The starting design is a nanobody directed at a bacterial multidrug transporter, shown here by what may be a single domain.

Target sequence: MSEKTEKIVYISTNGGENPEKATLPFVLANAALAMDVEAVVALQGPAVTLAKGDCLKHVFAAGLPPLHELVESFLEQGGVLMVCVPCIKERQIDQADLIEGAVPMAAAKLTAEILSANATLVY

Starting nanobody: QVQLVESGGGLVQAGGSLRLSCAASGSNVIYQRGGWYRQAPGKQRELVAAIDSLDKIKYADSVKGRFTLSRDNAKNTVYLQMNSLKPEDTAVYYCNVGYRNRYWGQGTQVTVSS

A model of the two together, with the target as the first chain:
Amino acid sequence: MSEKTEKIVYISTNGGENPEKATLPFVLANAALAMDVEAVVALQGPAVTLAKGDCLKHVFAAGLPPLHELVESFLEQGGVLMVCVPCIKERQIDQADLIEGAVPMAAAKLTAEILSANATLVY
Amino acid sequence: QVQLVESGGGLVQAGGSLRLSCAASGSNVIYQRGGWYRQAPGKQRELVAAIDSLDKIKYADSVKGRFTLSRDNAKNTVYLQMNSLKPEDTAVYYCNVGYRNRYWGQGTQVTVSS
Repeated sequence: MSEKTEKIVYISTNGGENPEKATLPFVLANAALAMDVEAVVALQGPAVTLAKGDCLKHVFAAGLPPLHELVESFLEQGGVLMVCVPCIKERQIDQADLIEGAVPMAAAKLTAEILSANATLVY
Repeated sequence: QVQLVESGGGLVQAGGSLRLSCAASGSNVIYQRGGWYRQAPGKQRELVAAIDSLDKIKYADSVKGRFTLSRDNAKNTVYLQMNSLKPEDTAVYYCNVGYRNRYWGQGTQVTVSS
């Protein structure tokens, strides 16, 4: 166990129907990664639709960078994107159709991430 | 900044076994992807084994049945168990983790003597 690395978990619950709320977690998560803080974004509820296919490319919020650019940067910097499995099953989204790098998760895994984080934010 | 620590390489007689380890720090990028490539002298680097975010594992045909890839998410570590080693397995083995093959280890030498 090396030095304790600080970690923030961002729980996102809004999909493309709310572009600003879909985008803000990734704005903050990218800032955290630039500060060498671990960042996990967990998609739940409607937000899981963002991880299907090309949906990210169609989300734009005024005054913020395009969501797909933020997610690409987030993943490239070692950010961890988690996607709620029950939420995608309810929406008939196959795990195979999730964007590259998305990690399936359920309540137990998310709980473990929250318990190990320095902060958790819900959007 | 992601750091990778590889271990477990060395010299072994044909038919023997080795276990390679790759521990990541600074982020849990092995959740996204973890695996091993190898490069023998005069050859191109080739995939040995990889596990994706959906726990799907791919092996090179030349190692199927002899090598086993595993991932320990709690330890942020990827393992390659190499059994029934052959001289043609001699190579430098590189840990590779993260989104789109982003992070590479320094490599560890595996030498299988006949």

Residues are numbered sequentially along each chain, not by an antibody scheme. All structures and binding outcomes here are computed, and none has been measured.

The nanobody engages with all its CDR loops. CDR1 lies against the target's Gly78–Gly79 loop and reaches Met82, Val103 and Glu113. CDR2 meets target Gln95 and the stretch from Ala102 to Pro104, while CDR3 covers the helix bearing Glu72, Leu75 and Glu76, along with nearby Glu100. Each round alters the best design so far, the incumbent.

## Round 1: position 99

Changing the binder's tyrosine 99 to glycine is predicted to make binding far worse. This CDR3 tyrosine hydrogen-bonds to target Glu72 and rests against Leu75, Glu76, Glu100 and Gly101. Glycine has no side chain to fill that space, and the variant cannot be placed reliably.

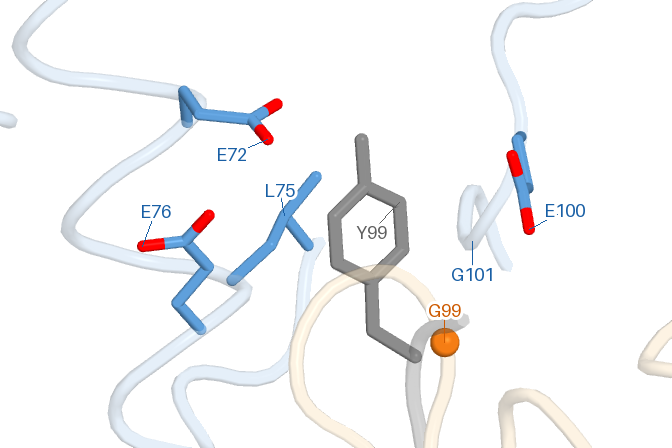
Tyrosine 99 (gray) to glycine (orange), overlaid on the incumbent's pose, with target Glu72, Leu75, Glu76, Glu100 and Gly101 in blue. Throughout, dashed lines are the polar contacts of just the one model drawn; the text goes by what most predictions agree on, which may be fewer bonds.

## Round 2: position 31

With tyrosine 31 changed to leucine, the nanobody is predicted to bind better. The tyrosine packed against target Met82 and Val103 and hydrogen-bonded to Glu113, whereas leucine only grazes Val80, Met82 and Val103. The smaller residue may let its neighbors settle: binder Gln32 gains a hydrogen bond to the target's Leu75 backbone, and Ser53 now meets target Gly101. This becomes the incumbent.

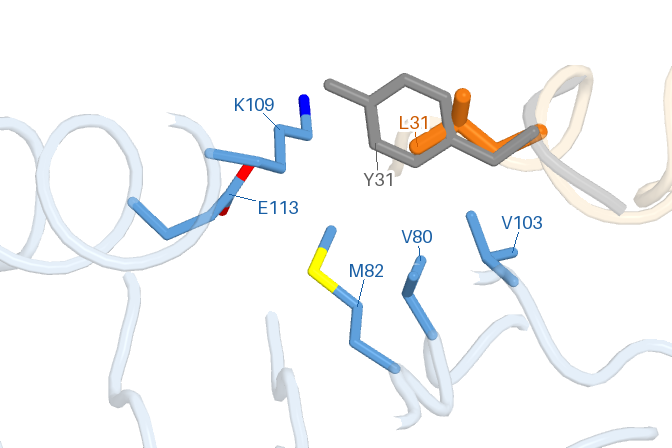
Tyrosine 31 to leucine, beside target Val80, Met82, Val103 and Glu113.

## Round 3: position 99

Tyrosine 99 to aspartate gives far worse predicted binding, with no dependable pose. Aspartate lacks the ring and would bring negative charge near target Glu72, Glu76 and Glu100, probably adding repulsion to lost packing.

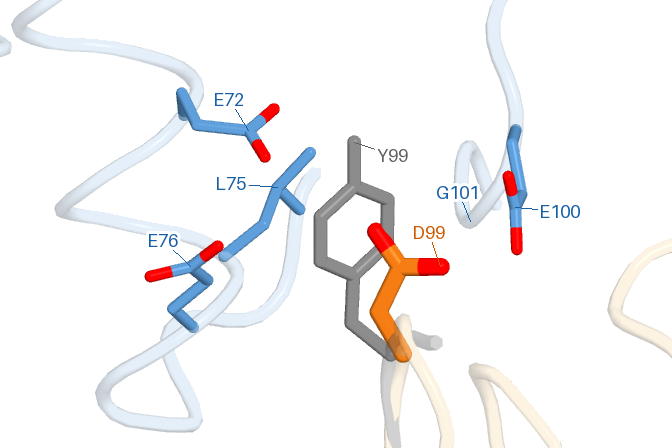
Tyrosine 99 to aspartate, overlaid on the incumbent's pose near target Glu72, Glu76 and Glu100.

## Round 4: position 99

Tyrosine 99 to histidine is also predicted to bind far worse, and its placement is uncertain. A ring alone seems insufficient: histidine is shorter and may be unable to cover target Leu75 while reaching Glu72.

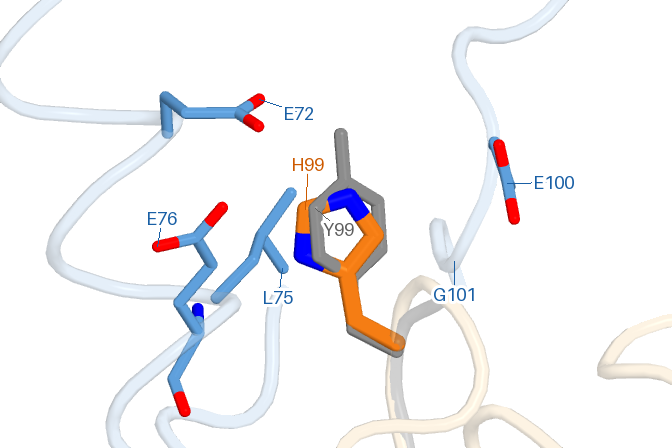
Tyrosine 99 to histidine, overlaid on the incumbent's pose near target Glu72 and Leu75.

## Round 5: position 102

After arginine 102 to phenylalanine in CDR3, the nanobody is predicted to bind far worse and has no convincing pose. The arginine hydrogen-bonded to the backbone of target Glu76. Phenylalanine's side chain cannot do so, and it removes a positive charge that probably suits this acidic surface.

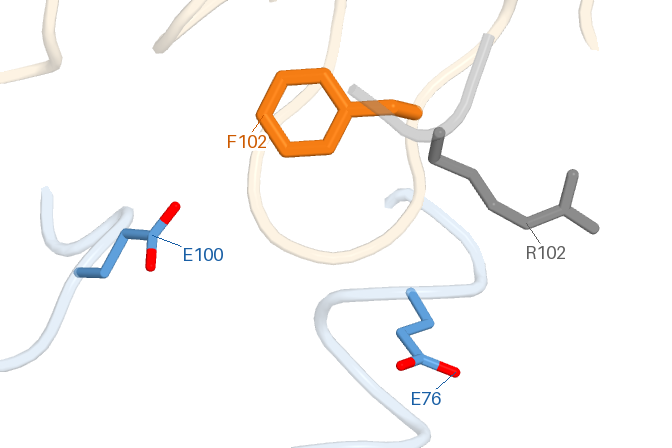
Arginine 102 to phenylalanine, overlaid on the incumbent's pose near target Glu76 and Glu100.

## Round 6: position 54

Leucine 54 to phenylalanine is predicted to bind worse. The ring keeps this CDR2 position against target Gln95 and Pro104 and adds Leu98, but the Gln32 and Ser53 contacts gained in round 2 disappear. Extra bulk may nudge the nanobody out of its closer fit.

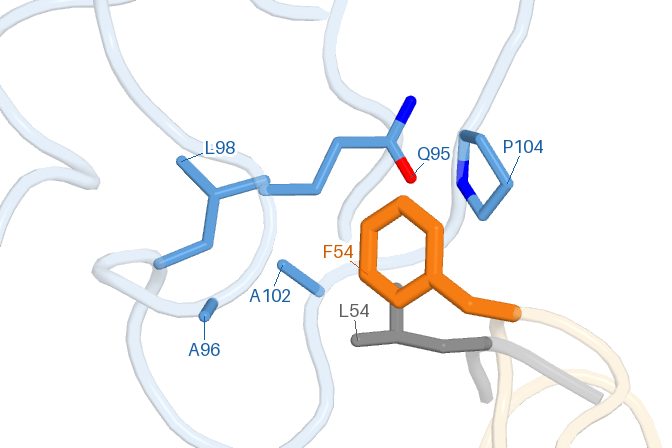
Leucine 54 to phenylalanine, beside target Gln95, Leu98 and Pro104.

## Round 7: positions 29, 32 and 103

Together, valine 29 to asparagine, glutamine 32 to threonine and tyrosine 103 to asparagine make predicted binding far worse. Val29 leaned on target Gly78, Gln32 hydrogen-bonded to the backbone of Leu75 and Gly79, and Tyr103 to that of Glu76 and Gln77. The shorter replacements at 32 and 103 may not reach, but without a trustworthy pose no single change can be blamed.

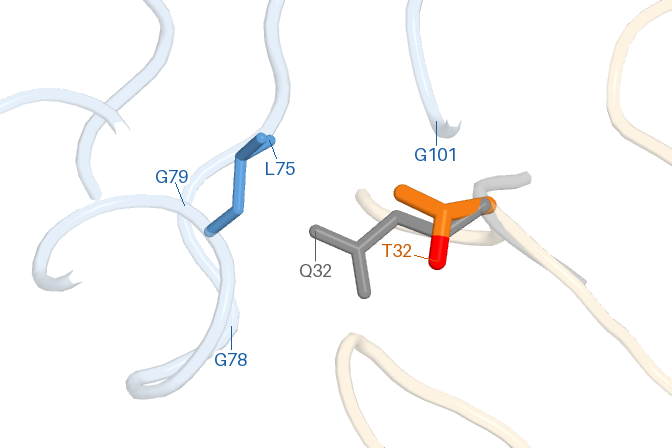
Glutamine 32 to threonine, overlaid on the incumbent's pose near target Leu75, Gly78 and Gly79.

## Round 8: positions 28 and 103

The variant combining asparagine 28 to arginine with tyrosine 103 to tryptophan is predicted to bind far better. Asn28 only brushed target Val80, but the long, positive arginine forms salt bridges with Glu38 and Glu113, despite the like charge of nearby Lys7. Trp103 gives up the tyrosine's backbone hydrogen bonds and just skims target Glu76, while binder Leu31 settles onto Val80. The salt bridges are the likeliest explanation, though neither change is tested alone. Both enter the incumbent.

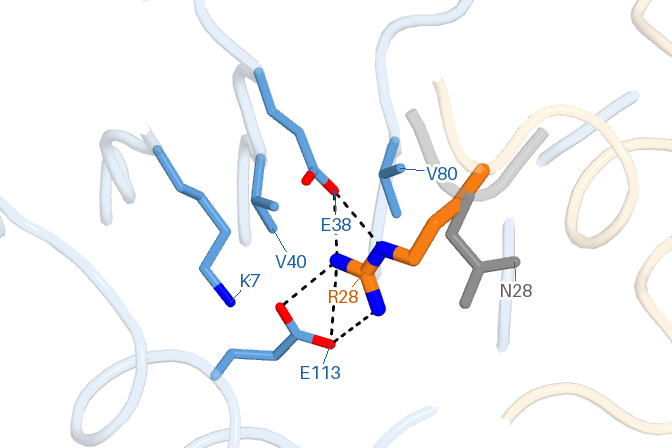
Asparagine 28 to arginine, beside target Lys7, Glu38 and Glu113.

## Round 9: position 53

Serine 53 to proline is predicted to bind far worse. Proline still lies against target Gly101 and Val103, but the hydrogen bond to the Ala102 backbone is gone. It has no donor to offer and may also strain CDR2.

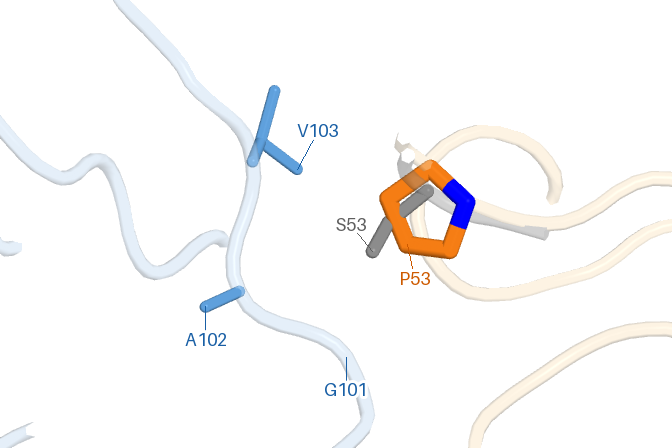
Serine 53 to proline, beside target Gly101, Ala102 and Val103.

## Round 10: positions 27, 53 and 54

Predicted binding is worse with serine 27 to valine, serine 53 to valine and leucine 54 to phenylalanine. Valine lacks a hydroxyl, and the serines' hydrogen bonds to the backbone of target Gly78 and Ala102 vanish. Binder Gln32 also shifts its backbone partners from Leu75 and Gly79 to Gly78. Since Phe54 was unfavorable alone, the cost of the valines is unclear.

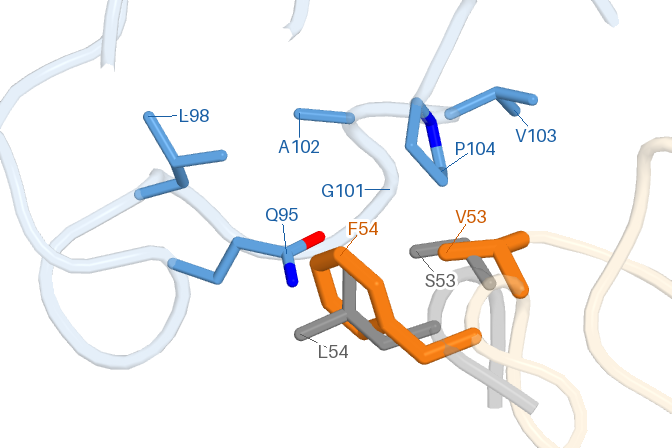
Serine 53 to valine and leucine 54 to phenylalanine, beside target Gln95, Ala102, Val103 and Pro104.

## Round 11: positions 31 and 100

Leucine 31 to phenylalanine, paired with arginine 100 to aspartate, is predicted to bind far worse, and no reliable pose emerges. Binder Arg100 formed salt bridges with target Glu72 and Glu100, which aspartate would repel. Phenylalanine may also crowd the space by target Val80, so either change could contribute.

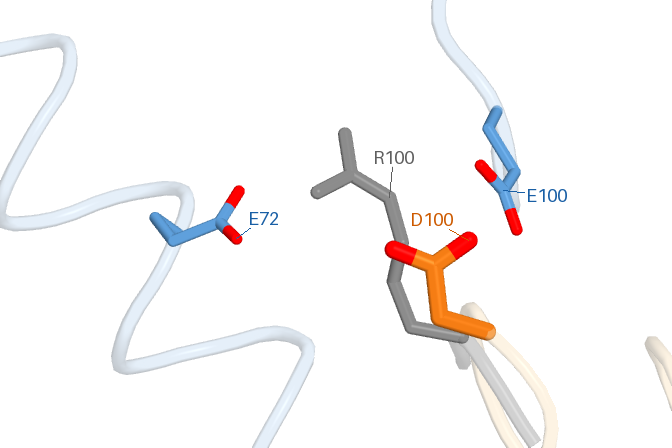
Arginine 100 to aspartate, overlaid on the incumbent's pose near target Glu72 and Glu100.

## Round 12: position 58

Lysine 58 to glutamate leaves predicted binding about the same. Neither residue makes lasting contact with the target, which probably explains why reversing the charge is tolerated. Binder Gln1 loses its backbone hydrogen bond to target Asp36 at little apparent cost. The incumbent stays.

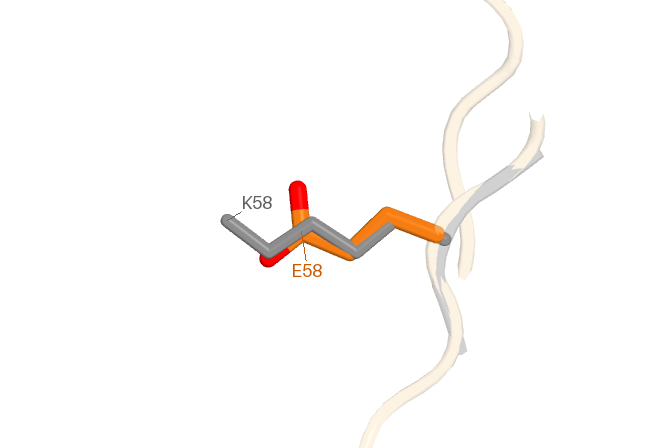
Lysine 58 to glutamate, with no target residue close enough to draw.

## Round 13: position 31

With leucine 31 to valine, the design is predicted to bind worse. Valine retains target Val80 and adds Val103, while binder Gln1 again lets go of Asp36. These contacts do not clearly explain the decline.

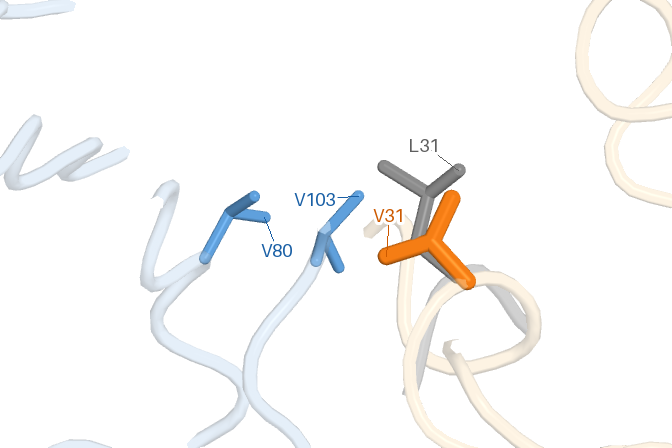
Leucine 31 to valine, beside target Val80 and Val103.

## Round 14: positions 31 and 54

Leucine 31 to tyrosine plus leucine 54 to asparagine yields far worse predicted binding. Tyr31 leaves target Val80 for Met82, Val103 and Lys109, without regaining its bond to Glu113. Asn54 hydrogen-bonds to target Gln95 but abandons Pro104. Losing the leucines' nonpolar fit plausibly outweighs the new contacts.

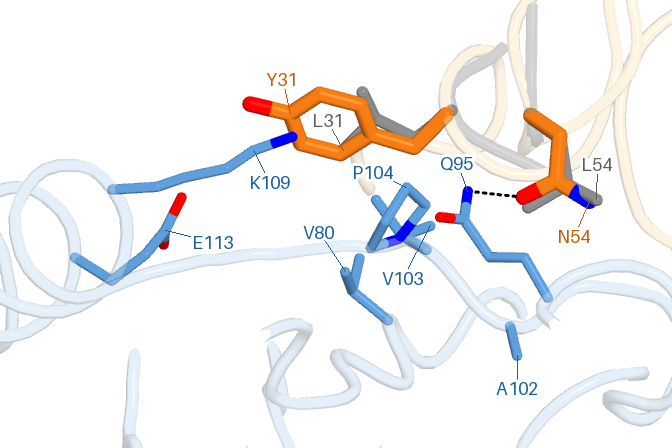
Leucine 31 to tyrosine and leucine 54 to asparagine, near target Val80, Gln95, Val103, Pro104 and Lys109.

## Round 15: positions 29, 32 and 53

A design carrying valine 29 to isoleucine, glutamine 32 to histidine and serine 53 to glycine is predicted to bind far worse. Ile29, like valine, hardly meets target Gly78. His32 keeps the backbone hydrogen bond to Gly79 but loses the one to Leu75, and Gly53 loses the bond to Ala102. Weaker anchoring to the target's backbone is a likely shared cause.

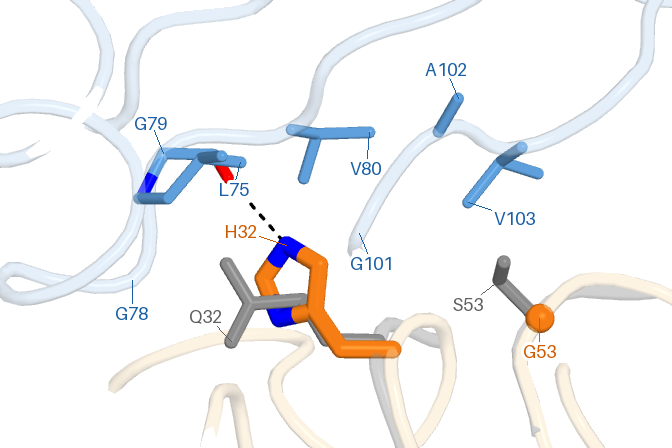
Glutamine 32 to histidine and serine 53 to glycine, near target Leu75, Gly79 and Ala102.

## Round 16: positions 53 and 99

Serine 53 to glycine with tyrosine 99 to histidine is predicted to bind far worse. His99 still touches target Leu75 and Glu100 but no longer Glu72 or Glu76, and Gly53 makes no hydrogen bond to Ala102. The nanobody shifts, parting its Leu31 from target Val80. Histidine's showing in round 4 suggests it could account for much of this.

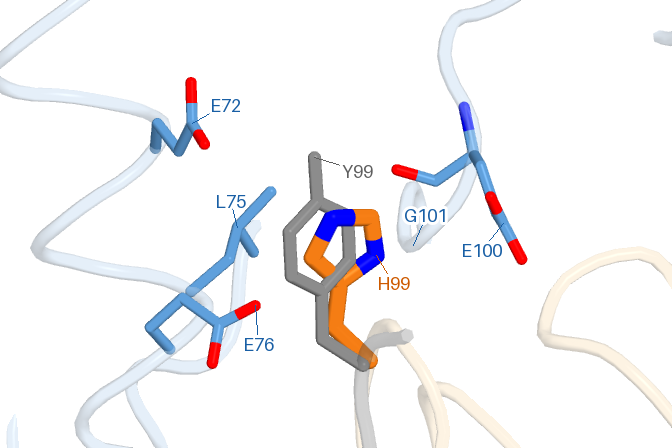
Tyrosine 99 to histidine, beside target Glu72, Leu75, Glu76 and Glu100.

## Round 17: positions 29, 58 and 101

Valine 29 to alanine, lysine 58 to glutamate and asparagine 101 to glycine together are predicted to bind better. Ala29 only grazes target Gly78, as valine did, and binder positions 58 and 101 remain without steady contacts. However, binder Trp103 now rests on target Gln77 and Gly78. Glu58 made little difference alone, so the smaller residues may help the loops settle, though the contacts cannot establish this. All three changes are kept.

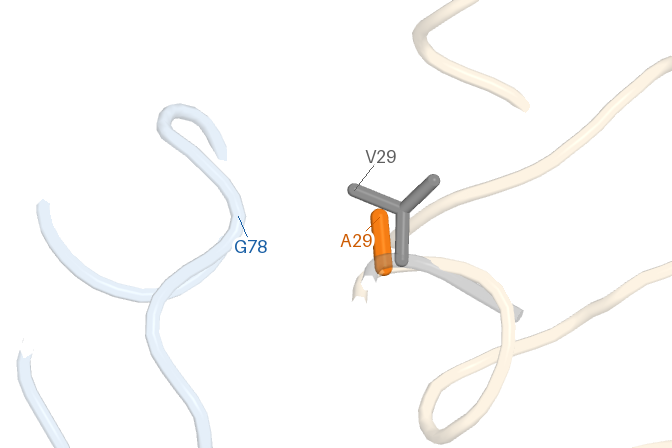
Valine 29 to alanine, beside target Gly78.

## What this target wants

The round 17 design is the best overall and is predicted to bind far better than the start. It carries Arg28, Ala29, Leu31, Glu58, Gly101 and Trp103.

Final nanobody: QVQLVESGGGLVQAGGSLRLSCAASGSRAILQRGGWYRQAPGKQRELVAAIDSLDKIEYADSVKGRFTLSRDNAKNTVYLQMNSLKPEDTAVYYCNVGYRGRWWGQGTQVTVSS

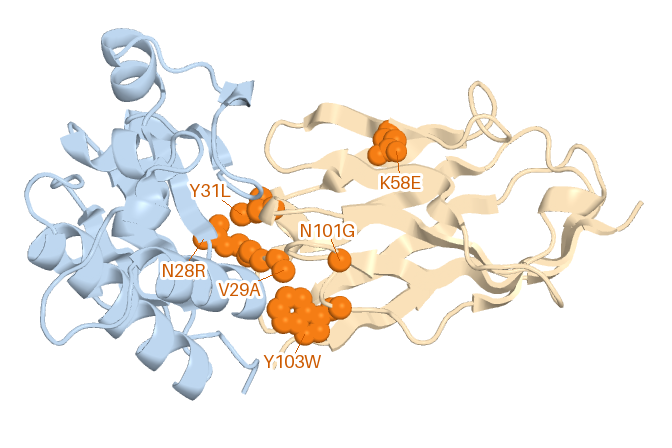
The final complex, with the target pale blue, the nanobody pale orange and side chains that differ from the start as orange spheres.

The predictions favor positive charge facing the target's glutamates: binder Arg28 toward Glu38 and Glu113, and binder Arg100 toward Glu72 and Glu100. They also favor keeping Arg102, although it makes no steady contact in the final model. Binder position 99 calls for tyrosine, whose ring covers the target's helix while its hydroxyl can reach Glu72.

Leucine is the preferred nonpolar fit at binder position 31, against target Val80, and at 54, against Gln95 and Pro104. Ser27, Gln32 and Ser53 supply hydrogen bonds to the target's backbone, with the most direct evidence for Ser53. Trp103, Ala29 and Gly101 suit the binder, but were tried only in combination, and position 58 tolerates either charge.

The predictions argue against acidic residues at binder positions 99 and 100, smaller side chains at 99, aromatic bulk at 31 or 54, and losing the hydroxyl at 53.